User: The target is a type I restriction modification DNA specificity domain-containing protein from Bacillota, possibly just one domain of it.

Target sequence: MSKLDDLIKEFCTNGVEYLKVKDIYTRLKGTSITAGKMKEIETKNGEIRIFAGGKTVINAKEDDIPNANITRVPAVLVQSRGVIDVIYFESPFTFKNEMWAYTHEKTTTVKYLYYVLKF

Starting nanobody, numbered sequentially along the chain: QVQLQESGGGLVQAGGSLRLSCAASERIDRFWPMGWFRQAPGREREFLAQIIGSGDYTYYAESVKDRTTISRDNAKNTVYLEMNNLNADDTGIYFCAAVRSNGQYRRGELDYWGQGTQVTVSS

Advisor: All structures and binding effects discussed here are computed predictions, not measurements.

User: The first round puts tyrosine in place of Arg30, a binder CDR1 residue resting against target Glu105. What happens?

Advisor: Predicted binding is reduced, and the variant has no reliable placement on the target. Losing a positive charge beside the glutamate may contribute.

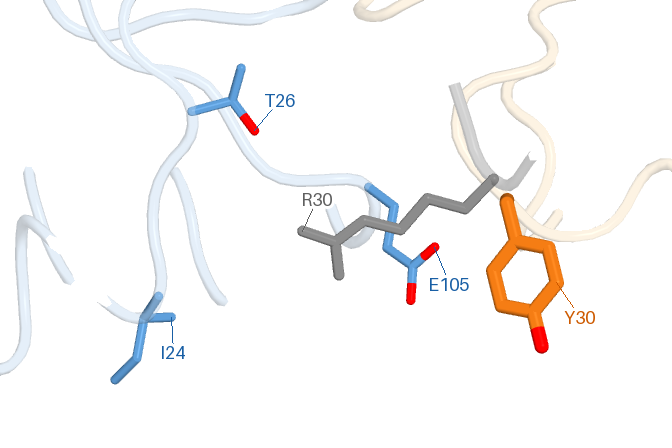
Tyrosine in place of Arg30 near target Ile24, Thr26 and Glu105, with the old side chain gray, the new one orange and target residues blue. These views use one predicted model apiece and draw its polar contacts as dashes; a bond that most other predictions lack is treated as absent in the text.

User: What about asparagine in place of Asp56, leucine in place of Tyr57 and asparagine in place of Tyr59, all in CDR2? Asp56 grazes target residues 105 to 107. Tyr57 contacts target Val73, Pro74, His104, Glu105 and Thr107, while Tyr59 lies against target Arg72 and hydrogen-bonds to its backbone.

Advisor: The set is predicted to destabilize the complex, leaving its arrangement uncertain. Losing both aromatic rings could matter, but the changes cannot be separated.

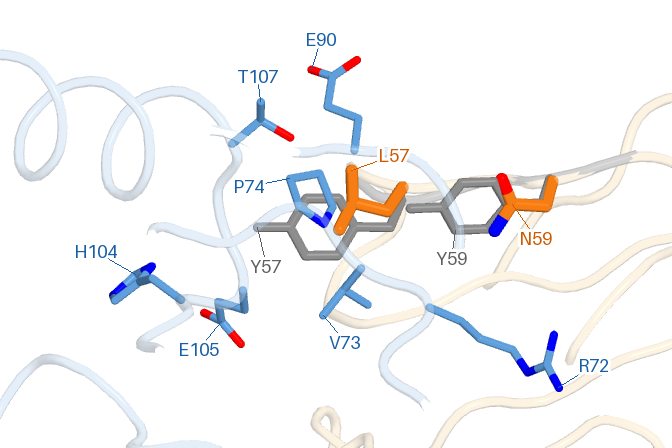
Leucine in place of Tyr57 and asparagine in place of Tyr59, overlaid on the earlier pose near target Arg72, Val73 and Pro74.

User: In CDR3, how about leucine in place of Gln104 and glutamate in place of Tyr105? Gln104 nestles among target Leu28, Lys29, Ile70 and Thr71, hydrogen-bonding to Thr71 and the Lys29 backbone. Tyr105 lies against target Arg72 and makes backbone hydrogen bonds with it and Ile70.

Advisor: Predicted binding is greatly reduced, with no dependable pose. Leucine cannot make glutamine's side-chain hydrogen bonds and glutamate lacks tyrosine's ring, so either could be responsible.

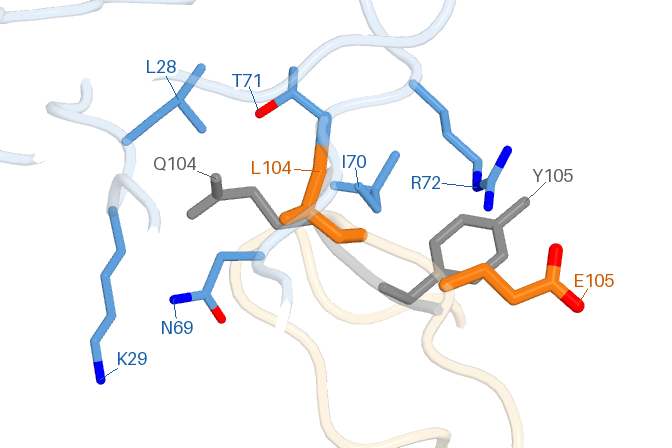
Leucine in place of Gln104 and glutamate in place of Tyr105, near target Leu28, Lys29, Ile70, Thr71 and Arg72.

User: And phenylalanine in place of Tyr57? Besides its other contacts, this tyrosine hydrogen-bonds to the backbone of target His104 and Thr107.

Advisor: Predicted binding is greatly improved, and this becomes the parent sequence. The hydrogen bonds disappear, and the ring sits against target Pro74 and Glu90. A buried hydroxyl must shed water and find well-placed partners, so the ring may settle more favorably without one.

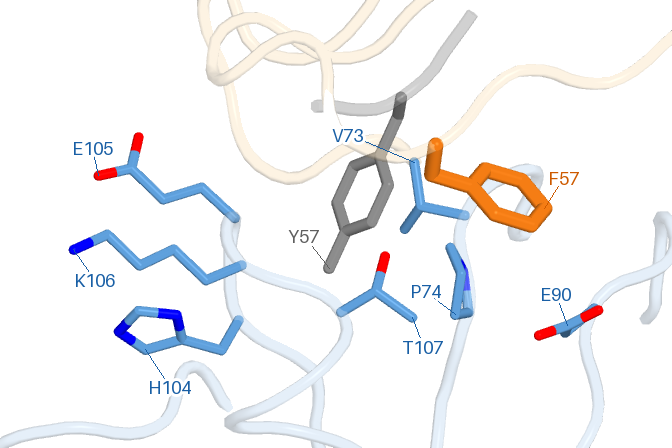
Phenylalanine in place of Tyr57, near target Val73, Pro74, Glu90, His104 and Thr107.

User: Next come isoleucine in place of Pro33, threonine in place of Ile52 and histidine in place of Arg107. Pro33 has no lasting contact, and Ile52 touches target Val73. Arg107 forms salt bridges with target Glu47 and Asp63, plus a backbone hydrogen bond to Glu62.

Advisor: Together they are predicted to stabilize the complex, and all are carried forward. Ile33 meets target Val73, which Thr52 only brushes. His107 gives up the salt bridges but keeps the Glu62 bond, and it leans on and hydrogen-bonds to target Arg72. Binder Asp56 also reaches target Thr107. Closer packing may explain the gain, though no single change can claim it.

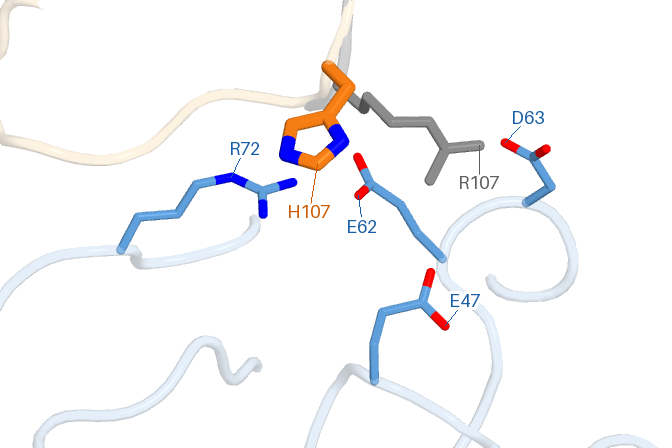
Histidine in place of Arg107, near target Glu47, Glu62, Asp63 and Arg72.

User: What about leucine in place of Phe57, tryptophan in place of Asn102 and phenylalanine in place of Tyr105? Phe57 contacts target Pro74 and Glu90, Asn102 skims target Thr26 and nearby residues, and Tyr105 holds target Ile70 and Arg72.

Advisor: Predicted binding is sharply reduced. Leu57 keeps only Pro74, and Phe105 loses Arg72. Elsewhere, binder Trp32 and Ile33 lose their contacts. Trp102 settles against Thr26, and binder Arg30 and Gln104 gain contacts, but these apparently cannot compensate.

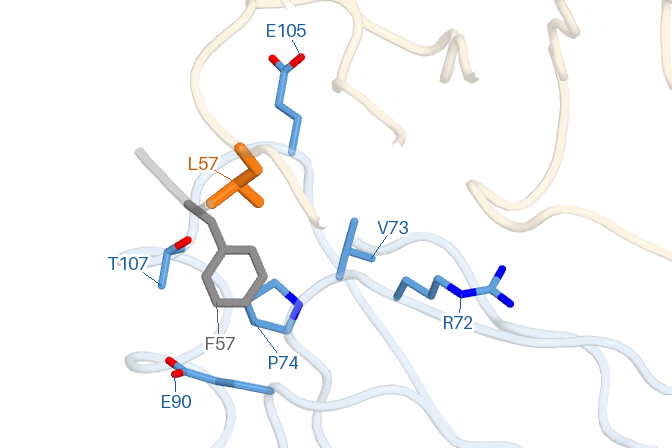
Leucine in place of Phe57, near target Val73, Pro74 and Glu90.

User: Suppose we take tyrosine in place of Phe57, at target Pro74 and Glu90, with lysine in place of Gln104, which hydrogen-bonds to target Lys29 and Thr71.

Advisor: The pair is predicted to destabilize the complex severely, and no trustworthy pose emerges. It undoes an earlier gain, and lysine, unlike glutamine, cannot accept a hydrogen bond through its side chain. The lysine's share of the loss is unknown.

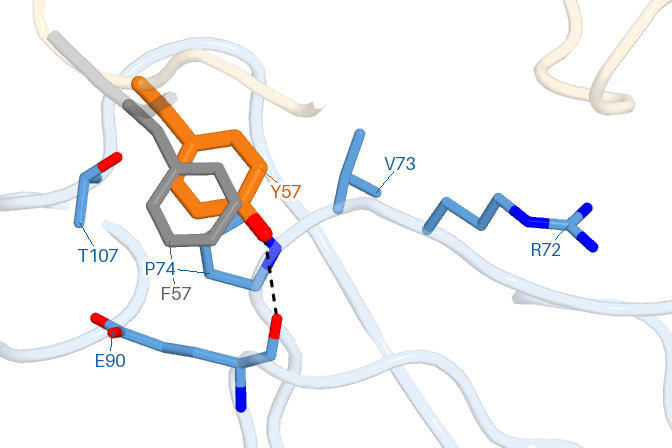
Tyrosine in place of Phe57, near target Val73, Pro74, Glu90 and Thr107.

User: How does leucine in place of Tyr105, the residue holding target Ile70 and Arg72, fare alone?

Advisor: Predicted binding is greatly reduced, and the binder's placement becomes uncertain. Leucine could still offer backbone hydrogen bonds, so the side chain seems to matter. Tyrosine's flat, polar-tipped ring probably suits the arginine better than a branched hydrocarbon does.

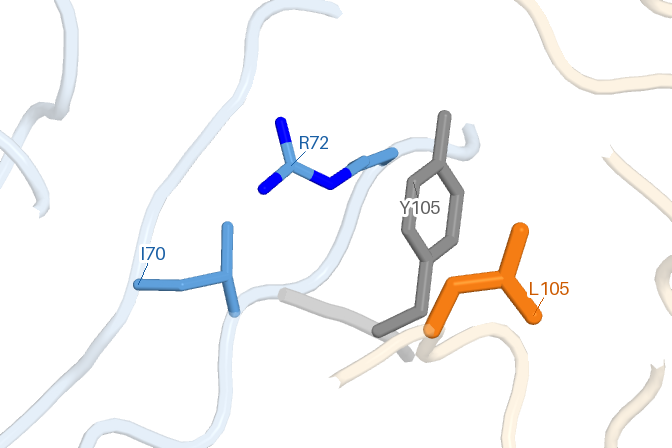
Leucine in place of Tyr105, near target Ile70 and Arg72.

User: What of asparagine in place of Phe31 and aspartate in place of Glu109? Neither old residue consistently touches the target in the parent sequence.

Advisor: Predicted binding is improved, and both join the parent sequence. The new residues make no lasting contact either, so the effect is probably indirect. Binder Arg30 gains a salt bridge with target Glu105, Phe57 reaches target Val73, and Gln104 rests on target Lys29, while binder Trp32 and Ile33 lose contacts.

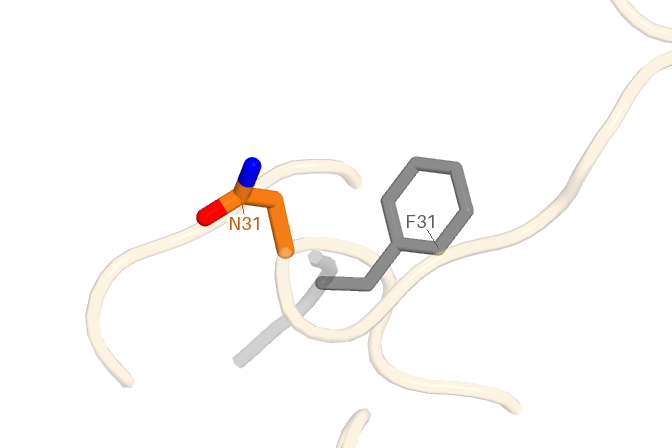
Asparagine in place of Phe31, with no target residue close enough to draw.

User: Now consider leucine in place of Phe57, lysine in place of Tyr59 and glutamine in place of Gly103. Phe57 covers target Val73, Pro74 and Glu90, and Tyr59 now lies on target Ser91 and Pro92. Gly103 shares a backbone hydrogen bond with target Arg72.

Advisor: These are predicted to destabilize the complex greatly, with no clear pose. Two rings vanish and a side chain appears where the backbones meet, and any of these might disturb the fit.

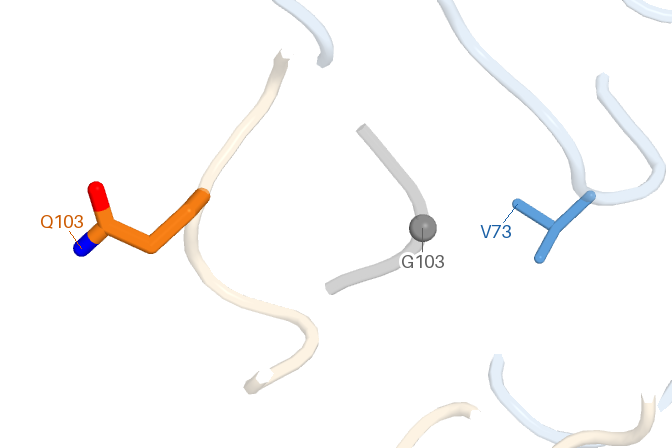
Glutamine in place of Gly103, overlaid on the earlier pose near target Val73.

User: And leucine in place of Tyr59 with aspartate in place of Gly103, at those same contacts?

Advisor: Again, predicted binding is greatly reduced. Leu59 touches target Arg72 and Pro92, while Asp103 loses the backbone bond and only grazes its surroundings. The close backbone approach may need glycine's small size, although the leucine could contribute too.

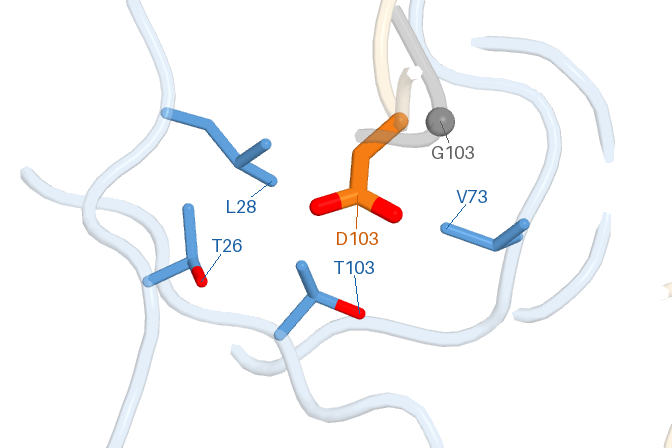
Aspartate in place of Gly103, near target Thr26, Leu28, Val73 and Thr103.

User: What about glycine in place of Ser54, which brushes target Glu105, and alanine in place of Tyr105, at target Ile70 and Arg72?

Advisor: There is a large reduction in predicted binding. Gly54 still brushes Glu105. Ala105 keeps the backbone hydrogen bonds but no longer lies against Arg72, which again points to the tyrosine side chain, though glycine's added flexibility may play a part.

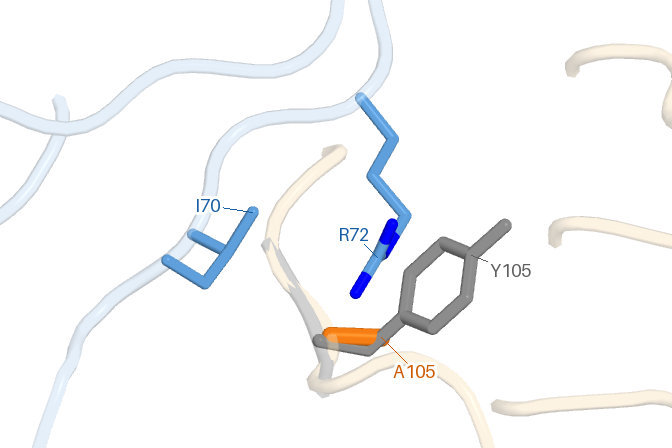
Alanine in place of Tyr105, near target Ile70 and Arg72.

User: Take valine in place of Arg30, alanine in place of Thr52 and threonine in place of Asp56. Arg30 pairs with target Glu105, and Thr52 skims target Val73. Asp56 touches target Lys106 and hydrogen-bonds to target Thr107.

Advisor: This combination is predicted to destabilize the complex. Val30 touches Glu105 without a salt bridge, Ala52 still skims Val73, and Thr56 loses the hydrogen bonds. The missing polar interactions are a plausible cause.

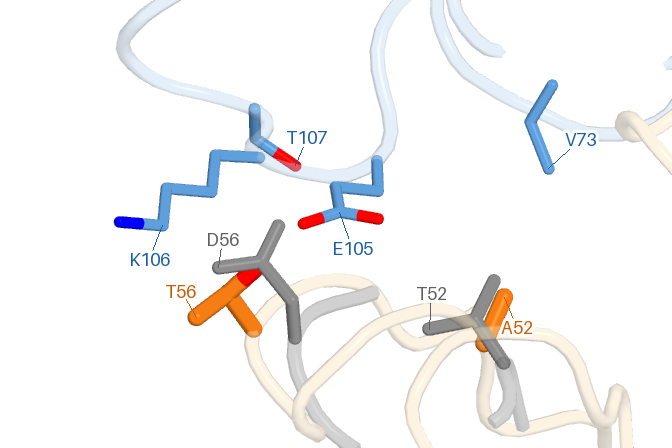
Threonine in place of Asp56 and alanine in place of Thr52, near target Val73, Glu105, Lys106 and Thr107.

User: Does asparagine in place of Asp29, which has no regular target contact, matter?

Advisor: Predicted binding is essentially unchanged, so the parent sequence stays. Asn29 also remains clear of the target, suggesting that this charge matters little.

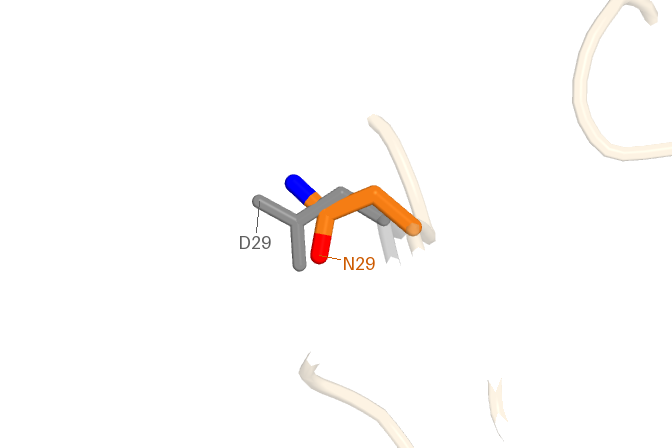
Asparagine in place of Asp29, with no target residue close enough to draw.

User: What about arginine in place of His107, which contacts target Glu62 and Arg72?

Advisor: Predicted binding is about unchanged, and histidine stays. Arginine keeps the backbone bond to Glu62 but loses Arg72. That contact seems dispensable, so the earlier joint gain may owe more to binder positions 33 and 52.

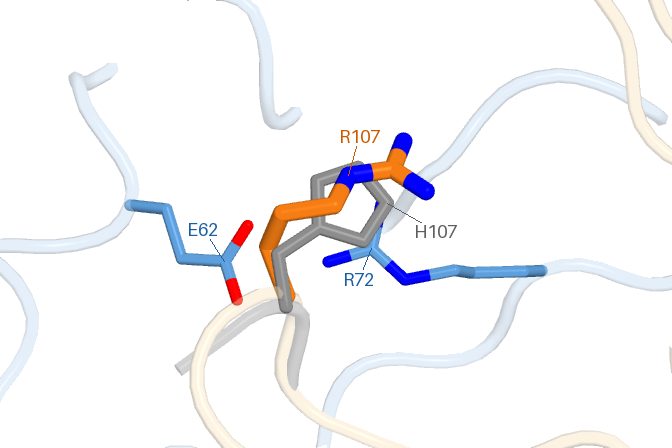
Arginine in place of His107, near target Glu62 and Arg72.

User: And threonine in place of Ser54, at the fringe of target Glu105?

Advisor: This leaves predicted binding practically unchanged and is not kept. Threonine also just grazes Glu105, so its extra methyl apparently adds little.

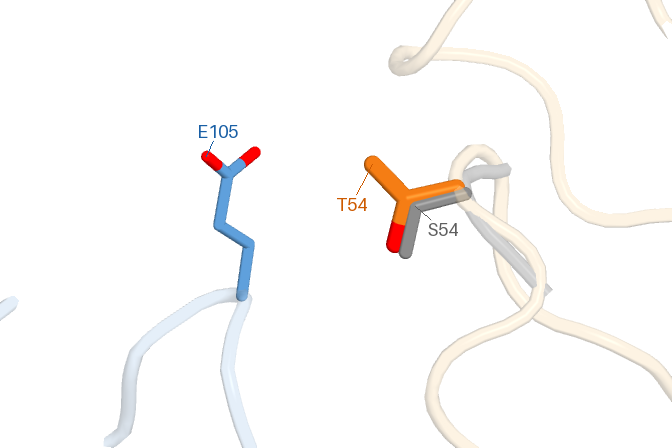
Threonine in place of Ser54, near target Glu105.

User: What if threonine in place of Ser54 comes with leucine in place of Ile28, which makes no lasting contact?

Advisor: Predicted binding is again nearly unchanged, and neither is adopted. Leu28 stays off the target and Thr54 remains peripheral, as one might expect from conservative changes at the margins.

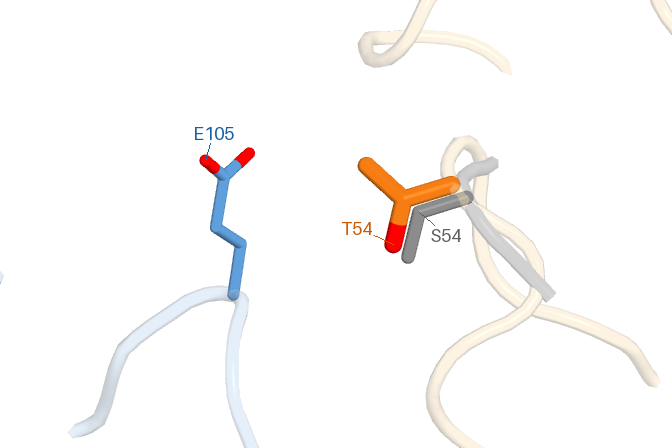
Threonine in place of Ser54, near target Glu105.

User: How about isoleucine in place of Asn102 and aspartate in place of Gly108? Asn102 lightly touches target Thr26, Val73 and Thr103, and Gly108 skims target Glu62.

Advisor: Predicted binding is roughly unchanged, so the parent sequence stands. Ile102 rests on Thr26, and binder Arg106 gains hydrogen bonds to the backbone of target Glu62 and Ile65. However, Asp108 brings negative charge near target Glu62 and Asp63, which may cancel those gains.

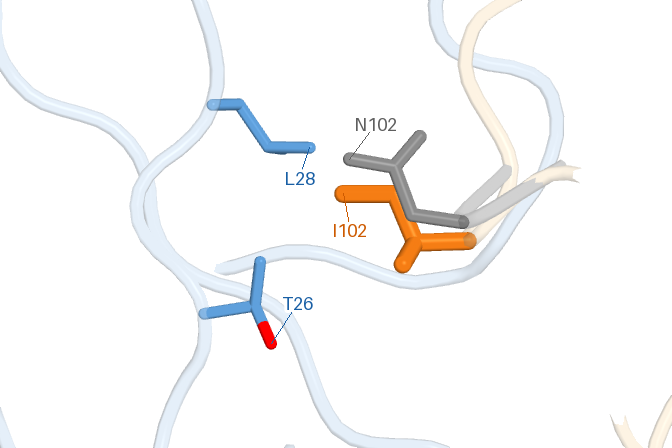
Isoleucine in place of Asn102, near target Thr26 and Leu28.

User: Which design comes out best?

Advisor: The parent sequence from round nine, carrying Asn31, Ile33, Thr52, Phe57, His107 and Asp109. Its predicted binding is greatly improved over the start, and its interface is modelled with confidence.

Final sequence: QVQLQESGGGLVQAGGSLRLSCAASERIDRNWIMGWFRQAPGREREFLAQITGSGDFTYYAESVKDRTTISRDNAKNTVYLEMNNLNADDTGIYFCAAVRSNGQYRHGDLDYWGQGTQVTVSS

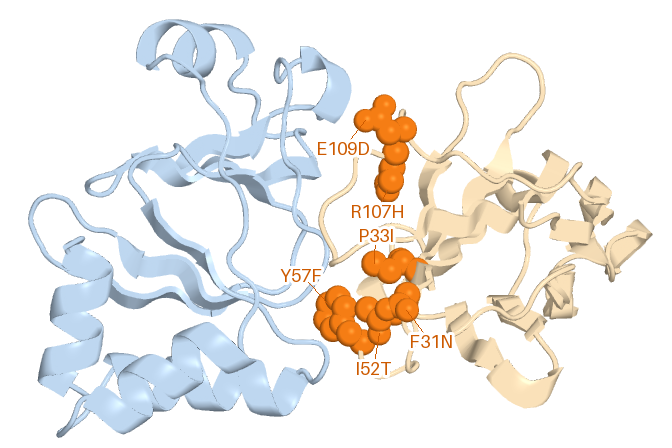
The final complex, with the target pale blue, the binder pale orange and side chains that differ from the start as orange spheres.

User: What does this target want from a binder?

Advisor: The predictions favor a CDR3 that follows target residues 70 to 72, with a tiny Gly103 for backbone pairing, a Gln104 amide bonding to target Lys29 and Thr71, and a Tyr105 ring against target Arg72. In CDR2, they favor a hydroxyl-free Phe57 over target Val73 and Pro74, Tyr59 on target Pro92, and Asp56 bonding to target Thr107. A positive Arg30 suits target Glu105, while binder position 107 accepts histidine or arginine.

The clearest things to avoid are tyrosine at binder position 57, leucine at 105 and, less strongly, tyrosine at 30. The predictions also discourage replacing binder Asp56, Tyr59, Gly103 or Gln104, though that evidence comes only from combined changes.